Design review of a minibinder against a pyridoxamine 5'-phosphate oxidase-like protein

The target is an FMN-binding pyridoxamine 5'-phosphate oxidase-like protein from Actinomycetota, or possibly one domain of it.

Target sequence: MPDHPFDVDAFLAAPRTARLATNTPAGPAVRPVWFLWEEGAFWTLTGPWAKLRQHVEADPRVAVVVDDCDLATGRVRQVMARGGAELLPFDVPRGRRKLSRYLGPDESRWDRRFTGYLYGDPTAGGAVWLRLAPATLTVKDLSYAVEPPAGPASP

The site on the target combines the aromatic side chains of Trp34, Trp49, Phe114 and Tyr117 with the positive charges of Arg31, Lys51, Lys98 and Arg113. The binder has 66 residues and meets it with two helices and the loop between them.

Starting design: MKADSPEGKQLIKEMKELEKKMEAIPDEAERTQADDPHNLDGIDTYQKLSGRFNRKLMRLKELQAA

Backbone model:
């Protein structure tokens, strides 16, 4: 039973950046990525334009961290996942759901390079999903108290 | 066979040049190590080159079917 300190699905549904760690021949690599949290998994785009695909093909063990840290309020929340990455065929509906989450629902306002790859036959261009269904999921609330400012008048 | 024609030979040459450009993109991206949105230029460039390659491949197949 996942008795988490906050709502993980709501946290991951917000348009946050994840940090994705992979193993490479030069040692570990960490990349910032956009993602979609759906069906109990992280979905991120990759393809032949990046070495991420090659690294995952050679060693599928990955880790993901998504966090927030608000210094004004002291809010610190972390979701950490580990598991085996799976490369799956890209599809437009999931791609649209992912991009809409970051860019908003009005596609006419998106940088045309996003709609270019989404609708420009991304399968022929080699786009794939990197999917991580976590084998382990660690959720922490590390928030701390922020002292309120002194009032304008004190007895 | 029309694939041996000057057009067919030029298509093959251009497709090889496009493949070399496409193969170089991941090495360039390694320095940025970014994907969507962090490598939007790399994604866009790769897809444009791939589209040009595929259109030339379709033309070559038309010459081969003649």
């Amino acid at each position: 039973m996942p008795d988490h300190p906050f709502d993980v699905d709501a946290f991951l549904a917000a348009p946050r950046t994840a940090r994705l760690a992979t193993n490479t021949p030069a040692g570990p690599a960490v990349r910032p990525v956009w993602f979609l949290w759906e069906e109990g998994a992280f979905w991120t785009l990759t393809g032949p334009w990046a070495k991420l695909r090659q690294h995952v093909e050679a060693d599928p063990r990955v880790a993901v961290v998504v966090d927030d840290c608000d210094l004004a309020t002291g809010r610190v929340r972390q979701v950490m996942a580990r598991g085996g990455a799976e490369l799956l065929p890209f599809d437009v509906p999931r791609g649209r759901r992912k991009l809409s989450r970051y860019l908003g629902p009005d596609e006419s306002r998106w940088d045309r390079r996003f709609t270019g790859y989404l609708y420009g036959d991304p399968t022929a261009g080699g786009a794939v999903w990197l999917r991580l269904a976590p084998a382990t999921l660690t959720v922490k609330d590390l928030s701390y108290a922020v002292e309120p400012p002194a009032g304008p008048a004190s007895p | 066979m029309k694939a041996d024609s000057p057009e067919g030979k030029q298509l093959i040459k251009e497709m090889k040049e496009l493949e070399k450009k496409m193969e170089a993109i991941p090495d360039e991206a390694e320095r940025t190590q970014a994907d969507d949105p962090h490598n939007l230029d790399g994604i866009d460039t790769y897809q444009k080159l791939s589209g040009r390659f595929n259109r030339k491949l379709m033309r070559l197949k038309e010459l081969q079917a003649a």

All structures and effects on binding described here are computed, and none is measured. Each trial edits the baseline, the best design so far, which is initially the starting design.

Trial 1 makes L40S and D44H in the binder's second helix, where Leu40 lies against the target's Arg113 and Phe114, and Asp44 against the same arginine. In a word, predicted binding is worse, and by a wide margin. No reliable bound arrangement emerges. Losing a hydrophobic side chain or a negative charge near arginine could each be responsible.

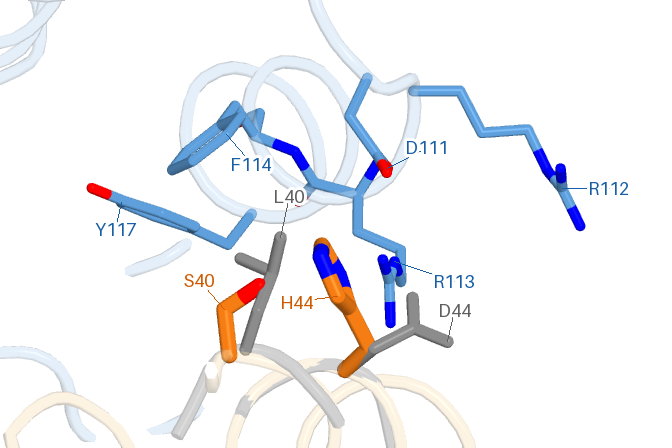
L40S and D44H overlaid on the baseline pose, with old side chains gray, new ones orange and target residues, including Arg113, Phe114 and Tyr117, blue. In every panel, a dashed line is a polar contact in that particular model; only those that persist from model to model count as bonds in the text.

Trial 2 makes Q47L in the second helix, where Gln47 rests on the target's Tyr117. The effect on the binder's predicted hold is to tighten it. Leu47 keeps that contact and adds the target's Trp49 and Gly125, probably because leucine suits this aromatic surface better than a polar amide does. Elsewhere, binder Ala29 meets target Ala50, and binder Asp35 gains hydrogen bonds to target Thr46 and Trp49. Q47L enters the baseline.

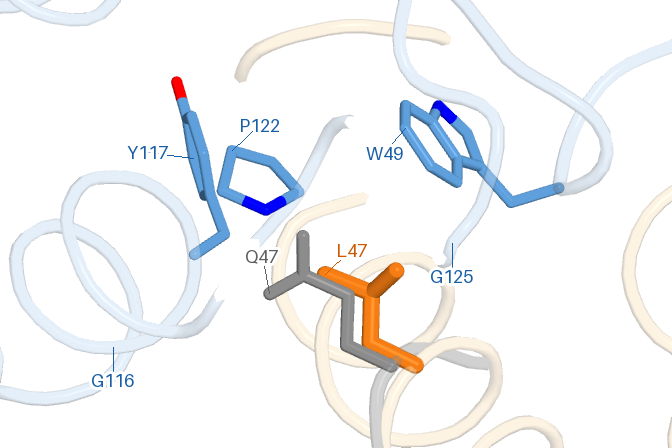
Q47L with the target's Trp49, Tyr117 and Gly125.

Trial 3 pairs I25V in the first helix with Y46L in the second. Both original residues touch the target's Trp49, and the tyrosine also meets its Pro48. With these edits, the target is expected to find the binder a far looser partner. The complex cannot be placed with confidence. Both replacements are smaller and may leave the tryptophan poorly covered, though their effects cannot be separated.

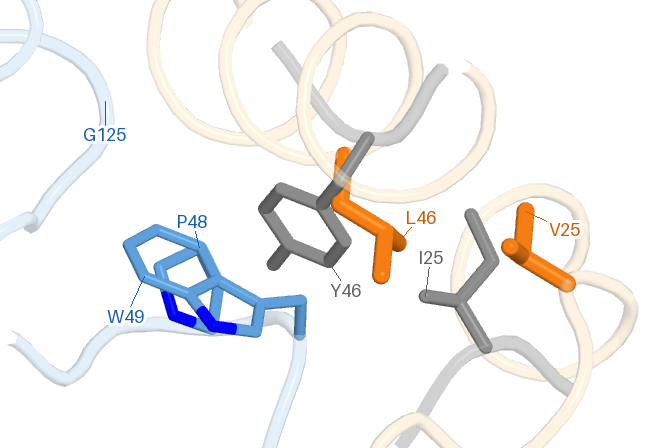
I25V and Y46L with the target's Pro48, Trp49 and Gly125.

Trial 4 makes D44Q, changing the aspartate that lies against the target's Arg113. Benchmarked against the baseline, the variant ranks lower for predicted binding. Gln44 still touches the arginine, so the missing negative charge is a plausible cause. Other contacts shift both ways: binder Ser50 gains a hydrogen bond to the backbone of target Ala124, while binder Asp35 loses its bond to target Thr46 and binder Leu47 leaves target Trp49 and Gly125.

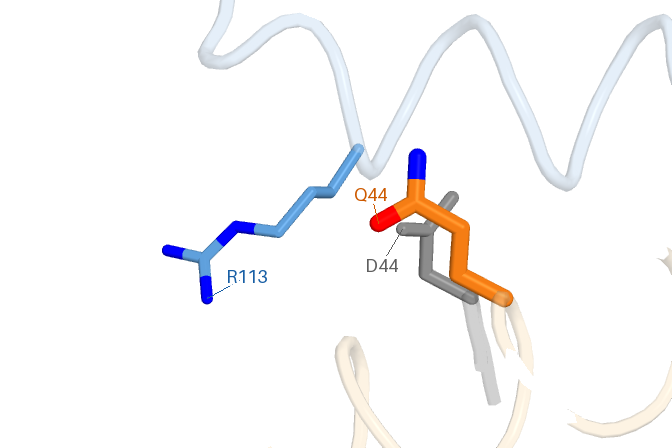
D44Q with the target's Arg113.

Trial 5 makes L40F, replacing the leucine beside the target's Arg113 and Phe114. Summed up briefly, the prediction is much worse. There is no dependable pose to inspect. Phenylalanine is also hydrophobic, which suggests that this position depends on size and shape as well.

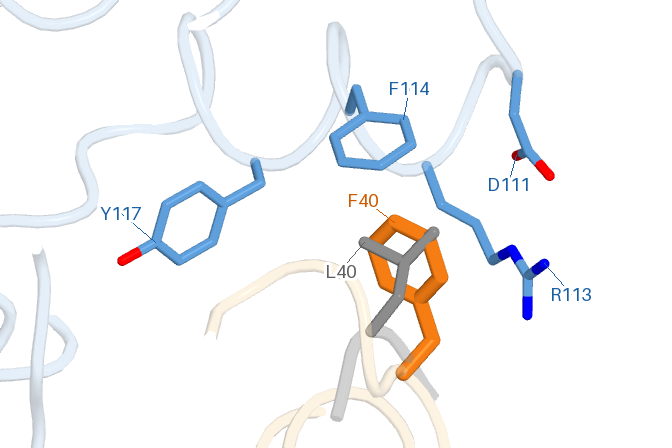
L40F with the target's Arg113, Phe114 and Tyr117.

Trial 6 combines N39Y and Y46V. Asn39, in the binder's loop, hydrogen-bonds to the backbone of target Trp49, while binder Tyr46 covers target Pro48 and Trp49. The modelled hold on the target becomes far looser, and the binder's placement is uncertain. A bulky ring in the loop, the loss of a ring from the helix, or both could account for it.

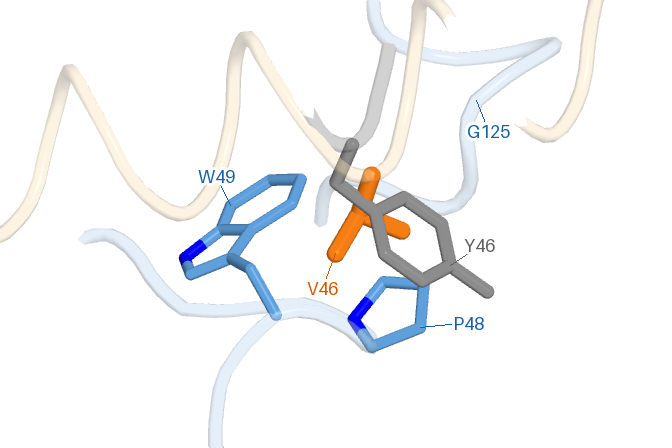
Y46V overlaid on the baseline pose, with the target's Pro48, Trp49 and Gly125.

Trial 7 makes G42L at a second-helix glycine that only grazes the target's Trp49. If this edit is built in, the binder is predicted to be a much looser partner. No convincing complex forms in the model. So slight a contact explains little, although there may simply be no room for a large side chain.

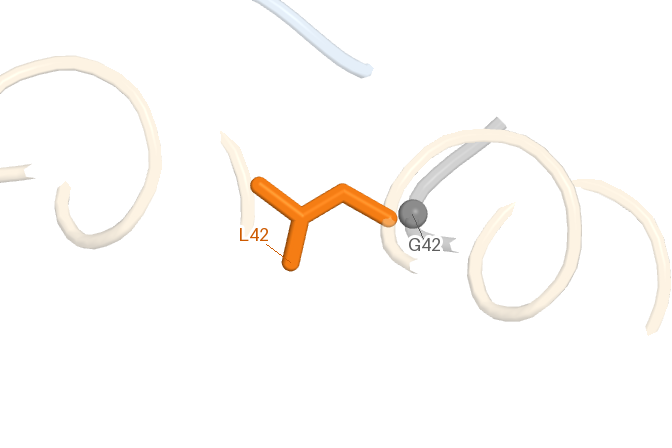
G42L, with no target residue near enough to be drawn.

Trial 8 makes E30V in the first helix, where Glu30 forms a salt bridge with the target's Arg31 and leans on its Lys51. Set against the baseline, the variant ranks lower in computed binding. Val30 still meets the lysine, but the salt bridge disappears, as does the contact between binder Ala29 and target Ala50. The lost charge pair is the likely cost.

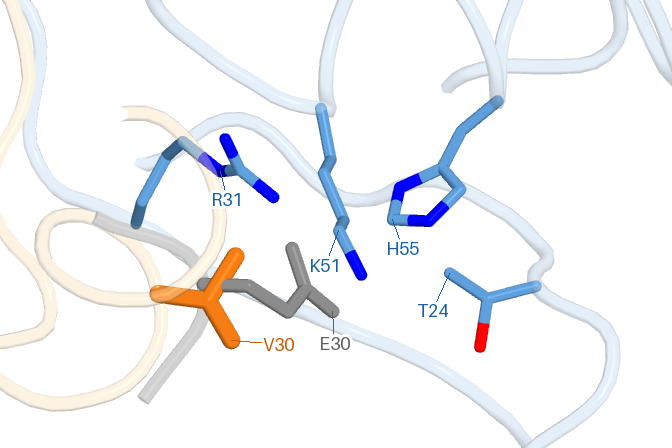
E30V with the target's Arg31, Lys51 and His55.

Trial 9 makes N39H, editing only the asparagine that bonds to the backbone of target Trp49. The short verdict on predicted binding is far worse, with no trustworthy pose. Histidine can form hydrogen bonds too, so the loop may need asparagine's particular size and geometry, which would also fit the trial containing N39Y.

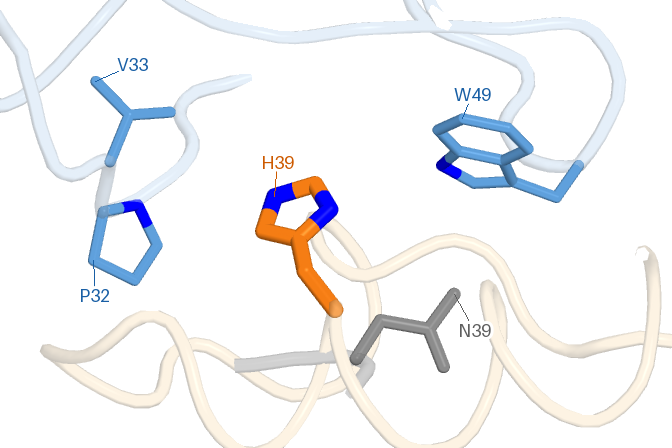
N39H with the target's Pro32, Val33 and Trp49.

Trial 10 combines L40Y and L47V. Binder Leu40 touches the target's Arg113 and Phe114, and binder Leu47 touches the target's Trp49, Tyr117 and Gly125. The expected effect is a far looser hold. The bound arrangement is unresolved. Tyrosine may fit as poorly as phenylalanine seems to, but the shorter valine could also contribute.

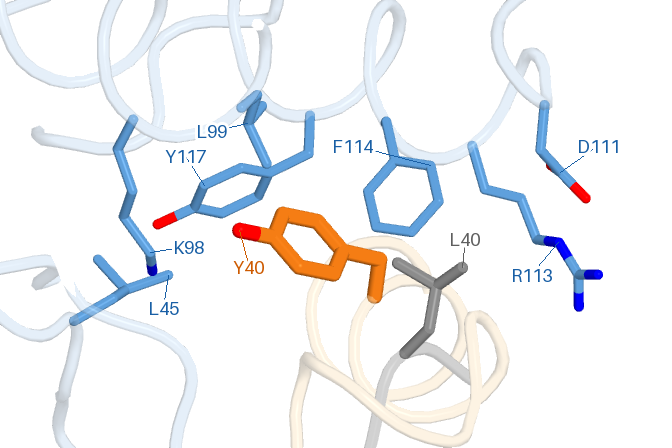
L40Y with the target's Lys98, Arg113, Phe114 and Tyr117.

Trial 11 combines D41Q and L47S in the second helix. Asp41 forms a salt bridge with the target's Arg113, and the leucine lies against its Trp49, Tyr117 and Gly125. Given both edits, the target is predicted to find a far looser partner. No new contacts can be assigned reliably. A charge pair and a hydrophobic side chain go together, and either loss may matter.

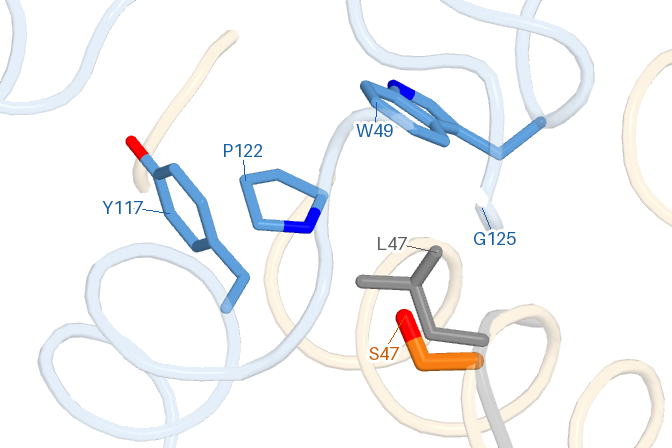
L47S with the target's Trp49, Tyr117 and Gly125.

Trial 12 makes D35K and P37A in the loop. Binder Asp35 hydrogen-bonds to the target's Thr46 and Trp49, and binder Pro37 sits against the target's Trp34 and Phe114. Compared with the baseline, the variant ranks far lower for predicted binding, and its pose is uncertain. Lysine cannot accept hydrogen bonds and brings positive charge to a basic site, while alanine may slacken the loop. Neither explanation is tested alone.

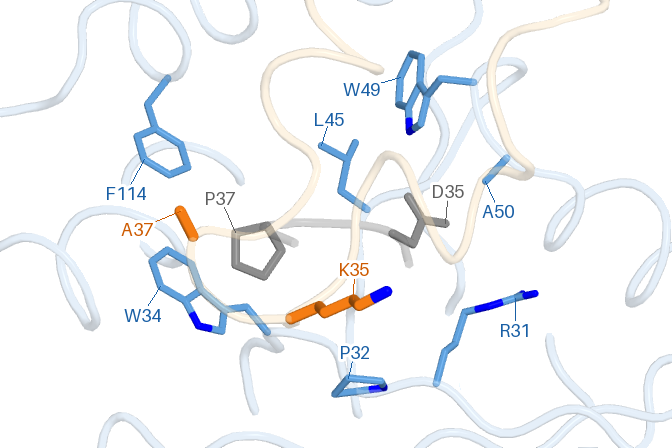
D35K and P37A overlaid on the baseline pose, with the target's Arg31, Trp34, Trp49 and Phe114.

Trial 13 combines P26A and H38Y. Pro26, in the binder's first helix, touches the target's Trp49 and Ala50, and His38, in the binder's loop, touches the target's Pro32. In a word, the prediction is better. Both positions keep their contacts, with the alanine adding target Lys51 and the tyrosine adding target Val33. Binder Glu30 gains a hydrogen bond to target His55 and binder Asp36 settles against target Tyr117, though binder Leu47 loses target Gly125. A closer fit of helix, loop or both may explain the gain. Both edits enter the baseline.

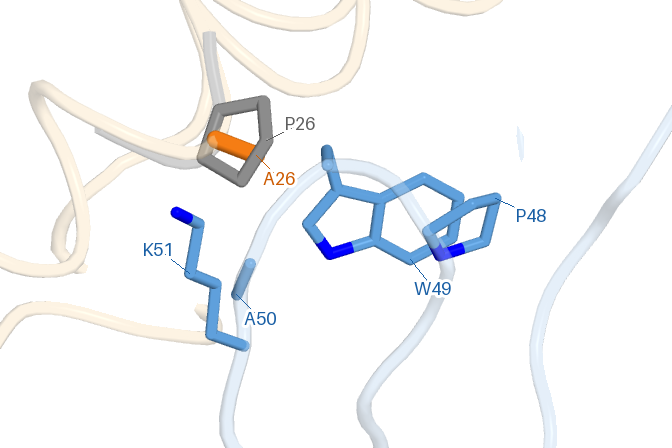
P26A with the target's Trp49, Ala50 and Lys51.

Trial 14 makes A26E at the alanine now touching the target's Trp49, Ala50 and Lys51. The predicted hold loosens. Glu26 keeps only the tryptophan contact and forms no salt bridge with the lysine, although binder Tyr46 gains a hydrogen bond to the backbone of target Pro48. A long, charged side chain seems to suit this spot less well than a compact one.

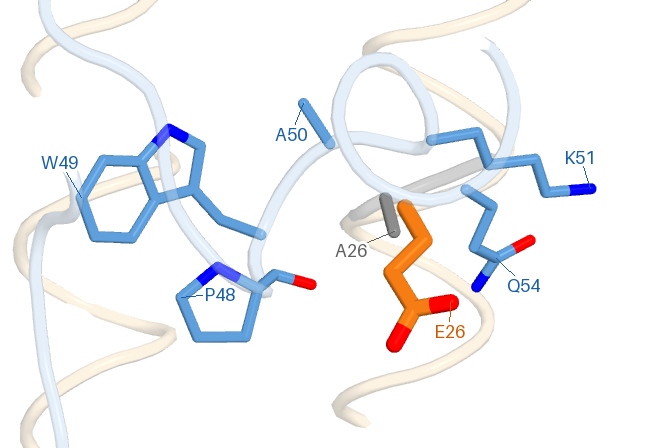
A26E with the target's Pro48, Trp49, Ala50 and Lys51.

Trial 15 makes A34S at a loop residue that just brushes the target's Arg31 and Ala50. With this edit, the target is expected to find an essentially unchanged partner. Ser34 makes the same glancing contacts, and its hydroxyl apparently adds nothing useful. The baseline keeps alanine.

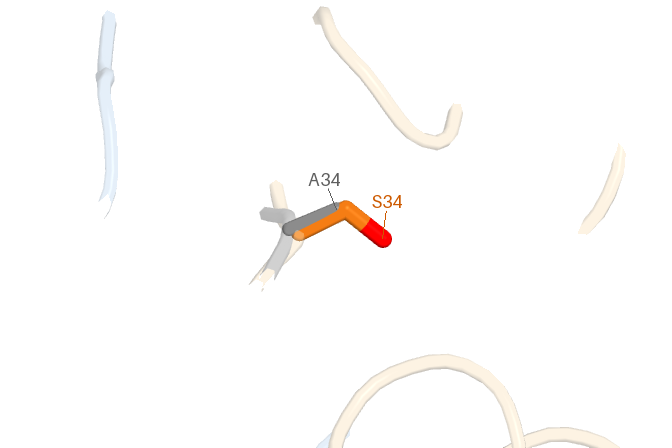
A34S, with no target residue within drawing range.

Trial 16 makes Y38H and L47Q, restoring two starting residues. The tyrosine touches the target's Pro32 and Val33, and the leucine its Trp49 and Tyr117. Benchmarked against the baseline, the variant ranks lower for modelled binding. His38 hydrogen-bonds to the backbone of target Pro32 but loses target Val33, which binder Pro37 now meets. Gln47 retains both aromatic neighbors, while binder Asp36 loses its packing against target Tyr117. Reduced hydrophobic contact would agree with trial 2, but the share due to Y38H is unknown.

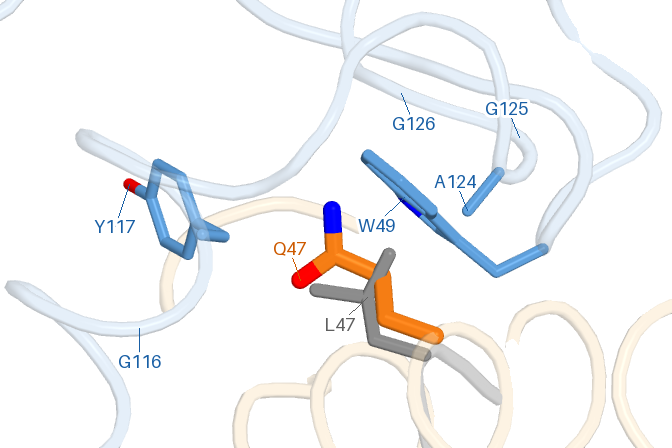
L47Q with the target's Trp49, Tyr117 and Gly125.

Trial 17 makes D4K near the binder's N-terminus, where Asp4 has no consistent contact with the target. In a word, the predicted effect is neutral. Lys4 makes no lasting contact either, which probably explains why reversing the charge matters so little. Binder Ser50 loses its hydrogen bond to the backbone of target Ala124 at no evident cost. The edit is not carried forward.

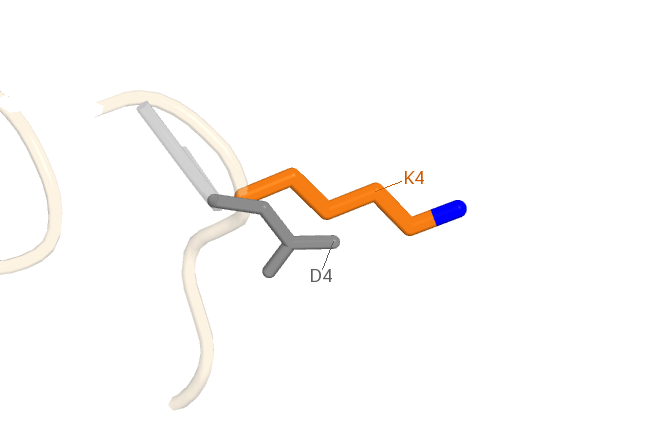
D4K, with no target residue close enough to show.

Trial 18 makes D36E in the loop. Asp36 forms a salt bridge with the target's Lys98, hydrogen-bonds to its Tyr117, lies against its Leu45 and Tyr117, and pairs backbone to backbone with its Trp34. The computed hold on the target tightens. Glu36 has the same partners, so the contacts alone do not explain the gain, though the extra methylene may let the carboxylate reach them with less strain. D36E enters the baseline.

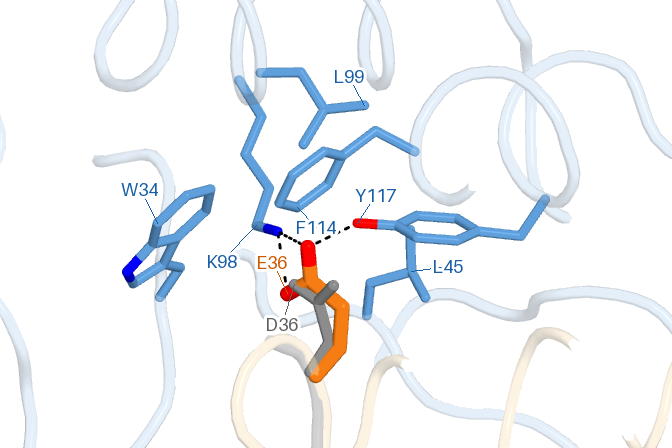
D36E with the target's Trp34, Leu45, Lys98 and Tyr117.

The best design overall carries P26A, D36E, H38Y and Q47L. Its predicted binding is far better than that of the starting design, and its interface is modelled with confidence.

Final design: MKADSPEGKQLIKEMKELEKKMEAIADEAERTQADEPYNLDGIDTYLKLSGRFNRKLMRLKELQAA

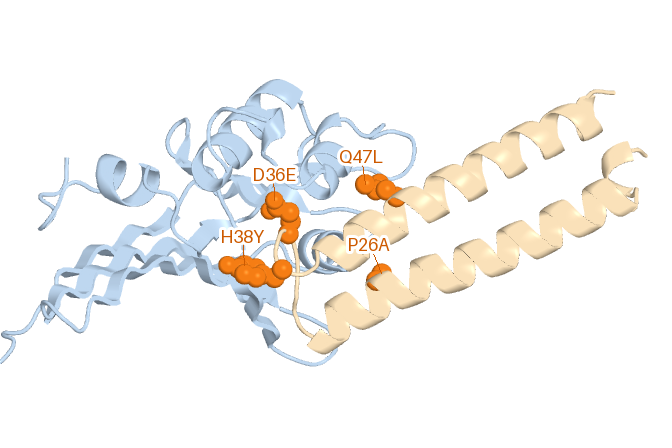
The whole final complex, with the target pale blue, the binder pale orange and the side chains that differ from the start as orange spheres.

The predictions favor a binder that covers the target's aromatic residues with well-fitted hydrophobic side chains. On the binder's second helix, that means Leu47 and Ile43 against target Trp49 and Tyr117, and Leu40 against target Arg113, Phe114 and Tyr117. Both leucines have support from single edits, whereas Ile43 is untested. Binder Ile25, Tyr46 and a compact Ala26 also surround target Trp49, while binder Pro37 meets target Trp34 and Phe114, and binder Tyr38 meets target Pro32 and Val33. The evidence for positions 25, 37, 38 and 46 comes only from paired edits.

They also favor acidic residues opposite the target's positive charges: binder Glu30 at Arg31, Glu36 at Lys98, and Asp41 and Asp44 at Arg113. In the final model, binder Glu23 and Asp27 also pair with target Lys51, though neither is tested. The binder's loop appears best served by keeping the short hydrogen-bonding side chains of Asp35 and Asn39.

In the binder, the predictions argue against aromatic rings at positions 39 and 40, leucine in place of Gly42, glutamate at 26, and removing the charge at 30 or 44. Positions 4 and 34 tolerate the edits tried, with no predicted gain.